A nanobody against ribosomal protein bL21

Our starting design is a 122-residue nanobody that sits against a largely β-stranded face of bL21, a protein of the bacterial large ribosomal subunit.

Target sequence: MYAIVETGGMQFKVFPRHIIRVPKLDVEEGKRINLEKVLLLQDGKKTLIGSPEVKGAKVIAEVLSHGKEGKVVVFKMKKRKNYRRKRGHRQSYTDLLIKEVLGPKKT

Starting nanobody: QVQLQESGGGLVQAGGSLRLSCAASGNLPSNNYMGWYRQAPGKEREFVAGILRNGIASYADSVKGRFTISRDNAKNTVYLQMNSLKPEDTAVYYCAVDNSRYYGAVGEYIYWGQGTQVTVSS

Co-folded model of the target and the binder:
Amino acid sequence: MYAIVETGGMQFKVFPRHIIRVPKLDVEEGKRINLEKVLLLQDGKKTLIGSPEVKGAKVIAEVLSHGKEGKVVVFKMKKRKNYRRKRGHRQSYTDLLIKEVLGPKKT
Amino acid sequence: QVQLQESGGGLVQAGGSLRLSCAASGNLPSNNYMGWYRQAPGKEREFVAGILRNGIASYADSVKGRFTISRDNAKNTVYLQMNSLKPEDTAVYYCAVDNSRYYGAVGEYIYWGQGTQVTVSS
């Protein structure tokens, strides 16, 4: 069983025991969270496609760690001058352990 | 641009041990997620273990307690120590590297090795 979830403006394929790295979430390490937007769920036999979300689907994850990637250089160009200083830009992230991928309850 | 070379597969008796290695080379980002998958004949490729650069690891339930994943960040090499091997562990084992800024994103590219055969005789 796997799901497609959306967080941080990006989409992730998730399955139990998988570790994913997502745009930073403001949640303490060790806490469990639900990933809010389930767009698709595959339960082995059926594919449930959200419109836009699969209602009743749930992905439970545990926050493992937070961090920042190395600097990303952002270039700006001005019409007359290219003197704008380069500035390091670090991308914040959260590592999640996927605990459970749960489909909608039965009728 | 990333090349993966597995080694350490082979034939072993049930209850025995093997150690797999996978060296990654090429344009590898500093924050990568390395792991092992396996595929038995007639089955889908399945997750075995994965490890973050900081050493945090996760295991499929079927191998937890028997397999240990580790990595050497200086060599960009991941290892899989396989103990208490069972005939059910027989598969081609694939090294995998997610070299994306975020791991598990749809549309991100995962590099795969050619695989190494592990055969566990009863």

The structures here are predictions, and every verdict on binding comes from computing on them, with nothing measured. Numbering runs sequentially along each chain and follows no antibody scheme.

The binder's CDR3 lies across the target's strands. Its Tyr103, Gly104 and Val106 make backbone-to-backbone hydrogen bonds with the target's Arg21, Lys13 and Gln11, respectively. Beside them, the binder's Tyr102 rests among the target's Met10, Phe12, Arg21, Val22, Pro23 and Tyr93. Further along, the binder's Tyr33, Leu52 and Ser58 gather around target Ile19, and framework Asp61 forms a salt bridge with target Arg17.

Each mutant is compared with the parent sequence, meaning the best design so far. Substitutions are always in the binder.

1. We begin in CDR3 with Y103K, which is predicted to diminish binding sharply. In the parent, Tyr103 lies against target Ile20 and Arg21 and hydrogen-bonds to Arg21 through both backbone and side chain. The mutant cannot be placed reliably on the target. A plausible reason is that lysine brings a flexible, positively charged chain next to an arginine.

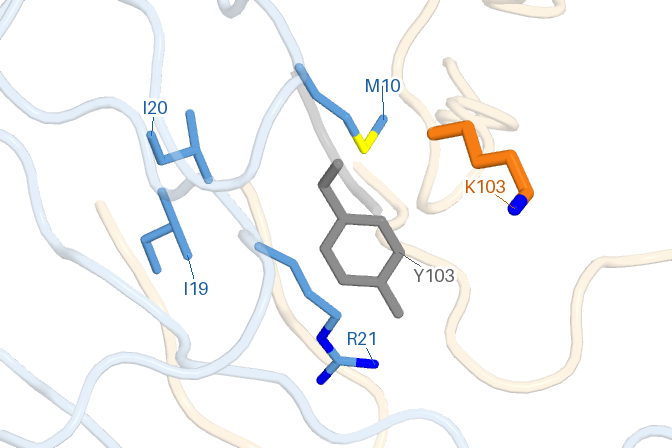
Y103K overlaid on the parent's pose near target Ile20 and Arg21, with the old side chain gray, the new one orange and target residues blue. The close-ups each come from a single predicted structure, whose polar contacts are dashed; a bond that most other predictions lack is treated as absent in the text.

2. With R101Y, also in CDR3, the modelled interface deteriorates badly. Arg101 rests against target Glu69 and Gln91, whereas the tyrosine version finds no dependable binding mode. A long, positive side chain probably suits this polar, partly acidic spot better than a stiff, neutral ring.

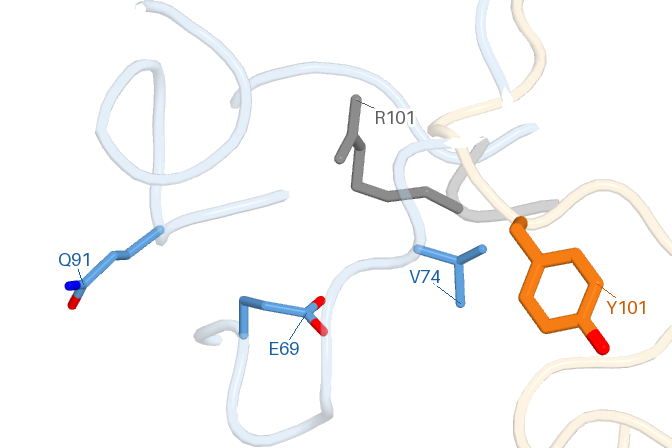
R101Y with target Glu69, Val74 and Gln91.

3. Moving to CDR1, N31F ranks far lower. Asn31 only grazes target Arg21, Glu69 and Tyr93, yet with phenylalanine the prediction no longer settles on a complex. Such light contacts do not explain so large a loss, though a bulky, greasy ring may fit poorly between charged neighbours.

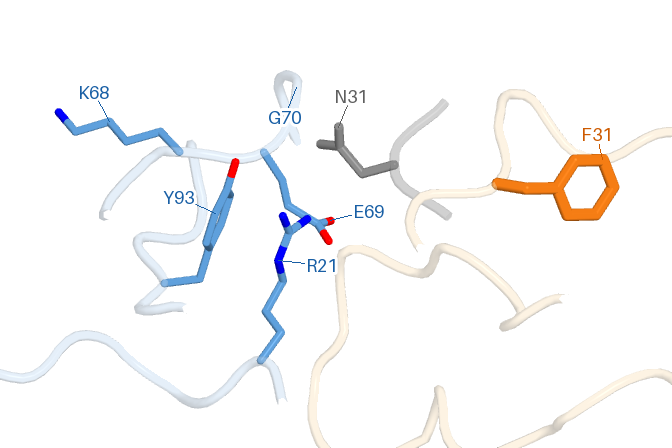
N31F overlaid on the parent's pose, beside target Arg21, Glu69 and Tyr93.

4. S58G, in CDR2, is predicted to diminish binding greatly. Ser58 hydrogen-bonds to the backbone of target Arg17 and leans on Ile19. Glycine has no side chain to offer and makes the backbone more flexible, and either could be why the mutant's placement becomes uncertain.

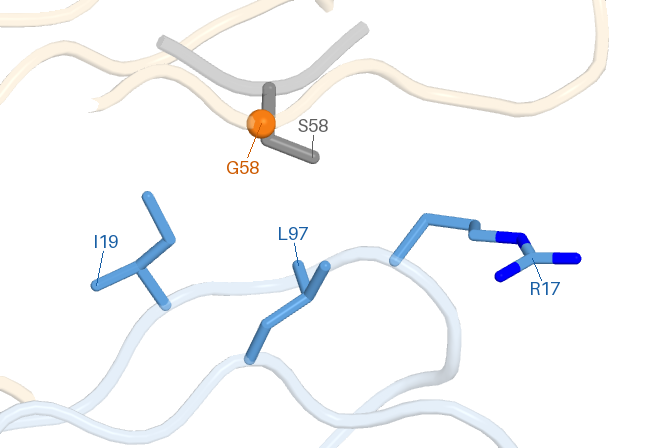
S58G with target Arg17, Ile19 and Leu97.

5. Back in CDR3 we have Y102I, and the modelled interface deteriorates severely. Tyr102 covers the largely hydrophobic patch around target Met10, Phe12, Val22 and Pro23, and hydrogen-bonds to Gln91. With isoleucine, no convincing complex emerges. Being hydrophobic is apparently not enough, and the patch may need the reach and flat face of a ring.

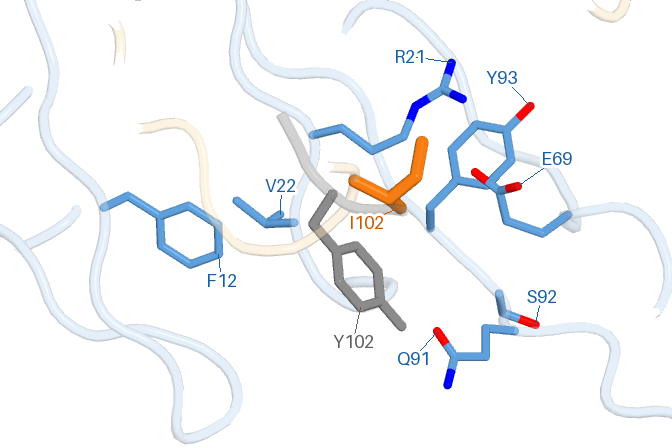
Y102I with target Phe12, Arg21, Val22, Gln91 and Tyr93.

6. Y103V, in CDR3, is predicted to boost binding. Valine gives up tyrosine's side-chain hydrogen bond to target Arg21 but keeps the backbone pairing and the packing against Ile20 and Arg21. Elsewhere, binder Ile56 now meets target Leu64, and binder Phe47 shifts from target Phe15 to His18. Valine favours an extended backbone, so it may steady the pairing without the charge that lysine brought. This mutant becomes the parent sequence.

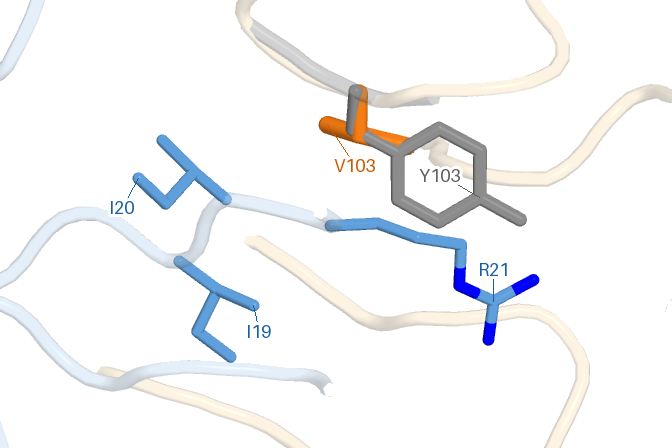
Y103V with target Ile19, Ile20 and Arg21.

7. Combining R101P with V103Y gives a mutant that ranks lower. Tyr103 recovers its extra hydrogen bond to target Arg21, while Pro101 merely brushes Glu69 and Gln91, where arginine packed against them. Tyrosine at 103 has already ranked below valine, so we cannot say how much proline costs. The parent keeps Arg101 and Val103.

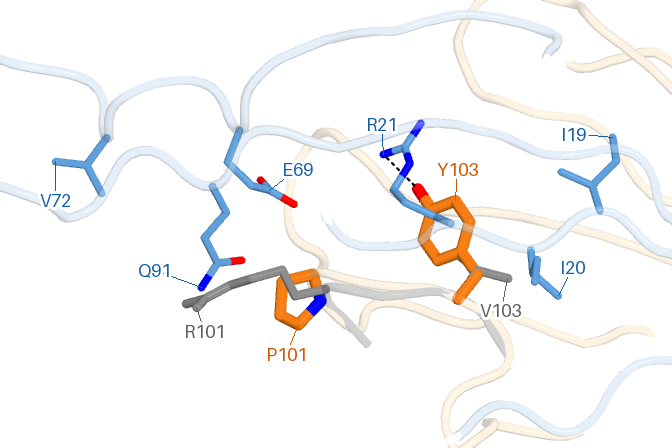
R101P and V103Y with target Ile20, Arg21, Glu69 and Gln91.

8. Next, Y59H in CDR2 comes with Y102F in CDR3, and the modelled interface improves. Tyr59 hardly reached target Arg17, but His59 hydrogen-bonds to it through its own backbone. Phe102 loses the hydrogen bond to target Gln91 while holding on to Met10, Phe12, Arg21, Val22 and Pro23, so the ring can pack without a hydroxyl. Binder Phe47 returns from target His18 to Phe15. This comparison alone cannot divide the credit, and both substitutions join Val103 in the parent sequence.

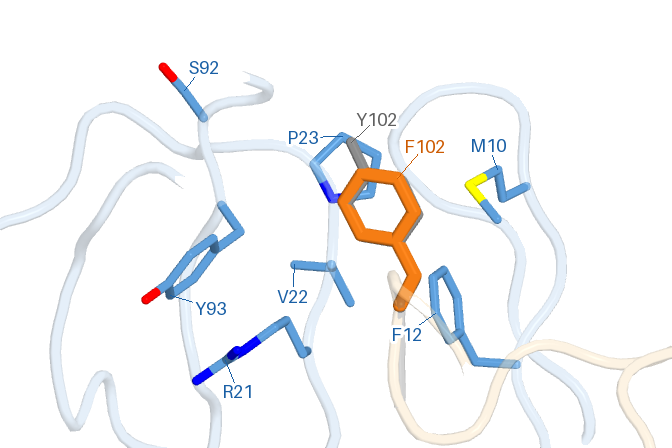
Y102F with target Met10, Phe12, Arg21, Val22 and Pro23.

9. G50S and S58R, both in CDR2, are together predicted to diminish binding steeply. In the parent, Gly50 just skims target Ile19, and Ser58 touches Ile19 and bonds to the backbone of Arg17. The mutant has no trustworthy docked position. Arginine at 58 would put bulk and positive charge near the target's own arginine, but the added side chain at 50 could also crowd the site.

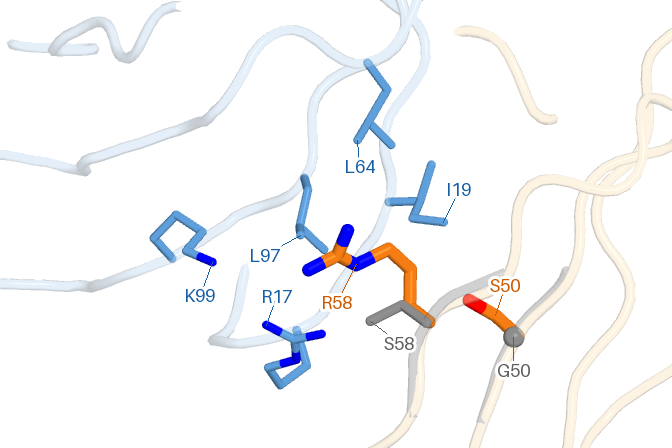
G50S and S58R overlaid on the parent's pose, near target Arg17, Ile19 and Leu97.

10. The CDR2 pair N54L and I56W ranks much lower. Asn54 sits lightly by target Arg21, Ser65 and Asp95, and leucine keeps only a faint touch on Ser65. Trp56 lies against target Leu64, as isoleucine did. Binder Asn31 gains hydrogen bonds to target Arg21 and Tyr93, while binder Phe47 loses Phe15. The contacts offer no clear explanation, though the larger, greasier side chains find no new partners.

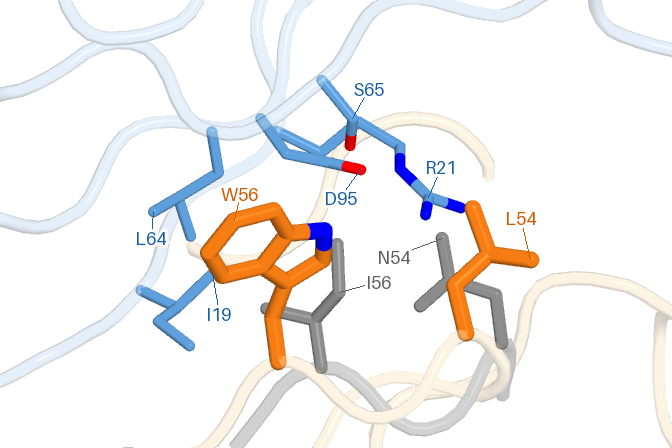
N54L and I56W with target Arg21, Leu64, Ser65 and Asp95.

11. F102Y, on its own, is predicted to diminish binding. Tyrosine keeps the ring's packing and adds target Tyr93, and binder Arg101 picks up target Glu69, but the earlier hydrogen bond to Gln91 does not return. Perhaps the hydroxyl sheds water without gaining a good partner. Because His59 stays in place, this mutant shows that phenylalanine itself is favoured over tyrosine, even with fewer neighbours. Phe102 stays.

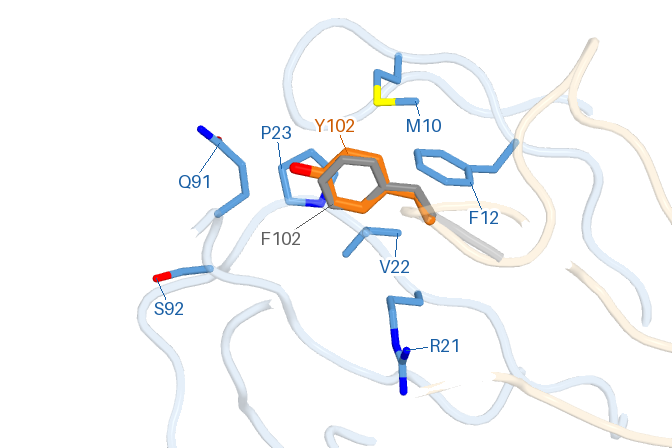
F102Y with target Met10, Phe12, Pro23 and Gln91.

12. When S30V in CDR1 joins F102L, the modelled interface deteriorates markedly. Ser30 has no lasting contact, and valine only brushes target Gly70. Leu102 reaches the same target residues as phenylalanine, while binder Arg101 trades target Gln91 for Glu69 and binder Phe47 trades Phe15 for His18. Leucine may fill the patch less fully than a ring, although Val30 could share the blame.

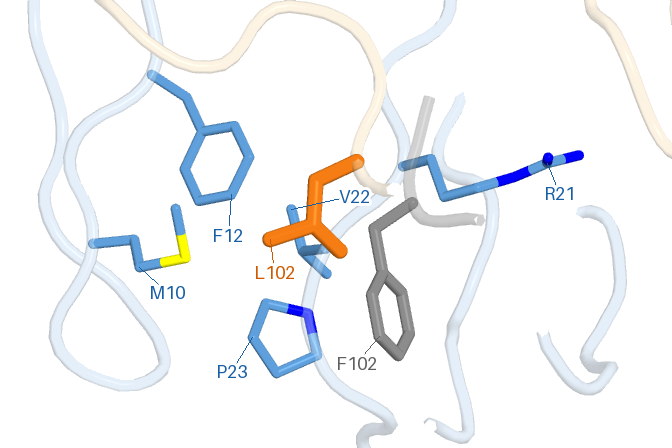
F102L with target Met10, Phe12, Val22 and Pro23, the parent binder overlaid on the mutant's pose.

13. F102A with V103Y ranks far lower. The parent's ring on target Phe12 and Pro23 shrinks to a methyl group, its neighbour on Ile20 and Arg21 grows, and the complex can no longer be modelled with confidence. Earlier designs dock with Tyr103, so the emptied hydrophobic patch is the likelier cause, though alanine is not tested alone.

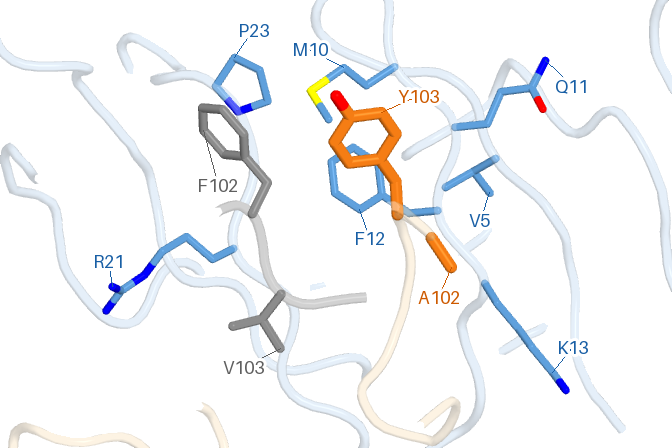
F102A and V103Y overlaid on the parent's pose, with target Met10, Phe12, Arg21 and Pro23.

14. L52Y in CDR2 and G104I in CDR3 are predicted to diminish binding drastically. Leu52 normally nestles against target Ile19 and Asp95, and Gly104 pairs its backbone with target Lys13. The mutant yields no reliable arrangement. Both substitutions add bulk where the chains already meet, and either could prevent a close fit.

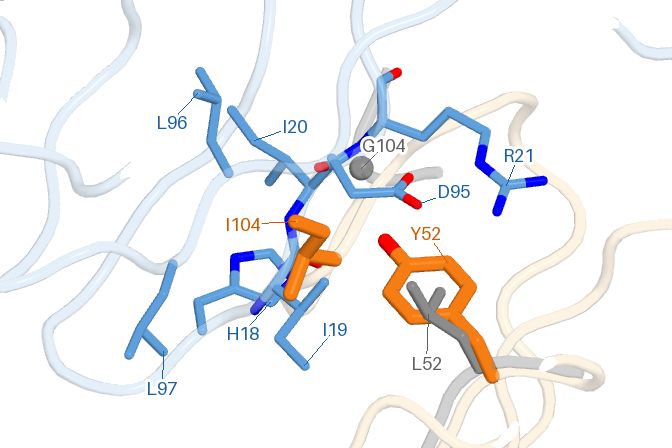
L52Y and G104I overlaid on the parent's pose, with target Ile19, Ile20 and Asp95.

15. With G104S alone, the modelled interface deteriorates substantially. The backbone hydrogen bond to target Lys13 disappears, leaving serine in only glancing contact with Gln11, Phe12 and Lys13. Binder Arg101 gains target Glu69, Phe102 gains Tyr93, and Phe47 moves from Phe15 to His18, but these changes do not compensate. The loop seems to need either glycine's small size or the backbone angles it allows.

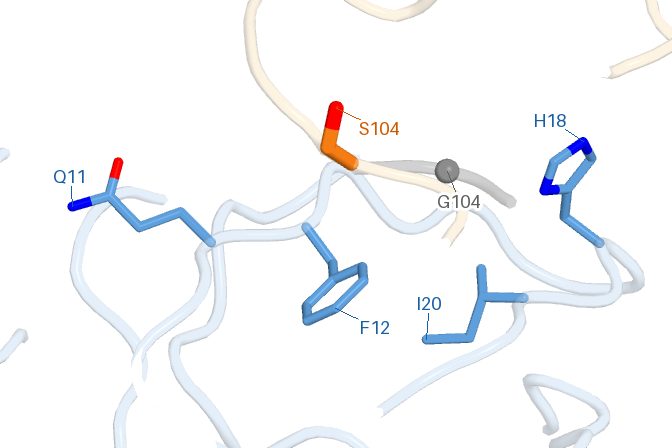
G104S with target Gln11, Phe12, His18 and Ile20.

16. F102V paired with V103L ranks far below the parent. Phe102 covers the patch around target Phe12, Val103 lies along Ile20 and Arg21, and changing both leaves the docking unresolved. The loss fits the other mutants lacking a ring at 102, so it tells us little about leucine at 103.

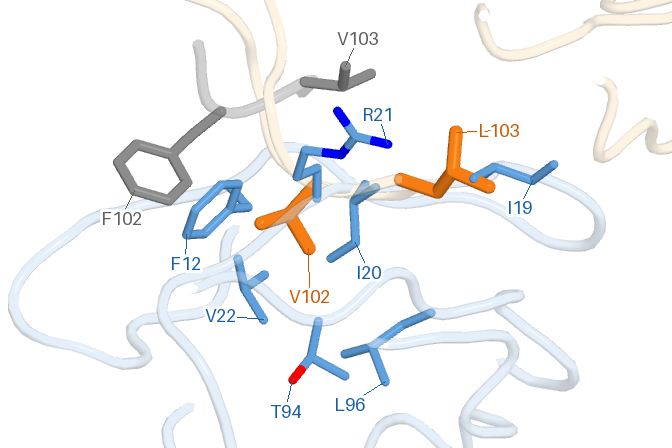
F102V and V103L overlaid on the parent's pose, with target Phe12, Ile20, Arg21 and Val22.

17. S30A in CDR1, together with L52F in CDR2, is predicted to diminish binding heavily. Position 30 stays clear of the target with either residue. Phe52 keeps target Ile19 and Asp95 and adds Arg21, and binder Phe102 gains Tyr93. However, binder Phe47 loses both Phe15 and Arg17, picking up His18 instead. The larger ring at 52 may nudge the framework out of position, though an indirect effect of Ala30 remains possible.

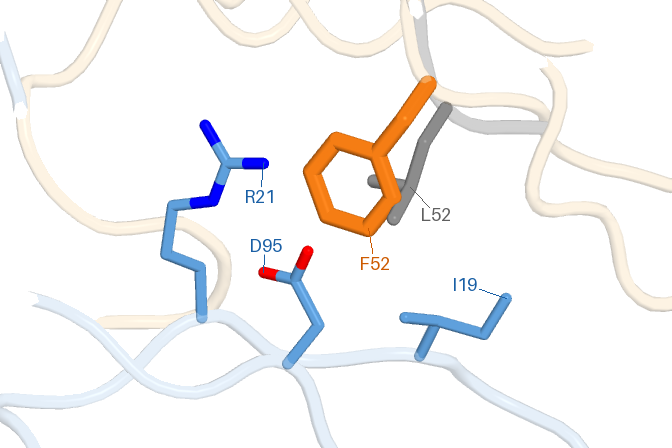
L52F with target Ile19, Arg21 and Asp95.

The best design overall is mutant 8, which carries Y59H, Y102F and Y103V. It ranks higher than the starting design, and its interface is predicted with confidence.

Final nanobody: QVQLQESGGGLVQAGGSLRLSCAASGNLPSNNYMGWYRQAPGKEREFVAGILRNGIASHADSVKGRFTISRDNAKNTVYLQMNSLKPEDTAVYYCAVDNSRFVGAVGEYIYWGQGTQVTVSS

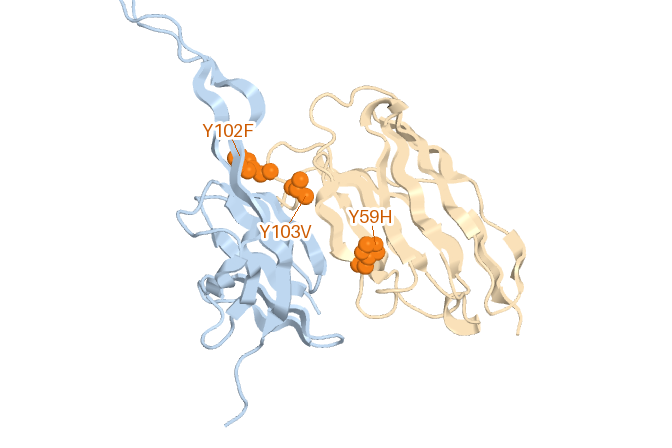
The whole final complex, with the target pale blue, the binder pale orange and the side chains that differ from the start as orange spheres.

So what does this target want from a binder? The predictions favour a CDR3 whose backbone pairs with target Gln11, Lys13 and Arg21. That calls for glycine at binder position 104 and a compact, uncharged valine at 103. Ala105 and Val106, never varied here, pack against target Phe12. At 102, the predictions favour an aromatic ring on the Met10, Phe12, Val22 and Pro23 patch, with phenylalanine ahead of tyrosine. Arginine remains the preferred residue at 101, beside target Gln91.

A second contact area surrounds target Phe15, Arg17 and Ile19. Here the favoured binder has a small hydrogen-bonding serine at 58, aliphatic Leu52 on Ile19, and framework Tyr37 and Phe47 against Phe15. His59 bonds to Arg17 through its backbone, though its own benefit is never isolated. Binder Ile56 also meets target Leu64, and binder Asn32 hydrogen-bonds to target Arg21. One possible weak spot remains, with binder Lys64 close to the like-charged target Arg17.

The predictions argue against lysine at 103, even a small side chain at 104, losing the ring at 102, glycine at 58, and the aromatics tried at 31 and 101. Extra bulk in CDR2 also fares poorly, although it is only tested in combinations. On this surface, the models appear to reward a close backbone fit and well-matched shapes more than added contacts.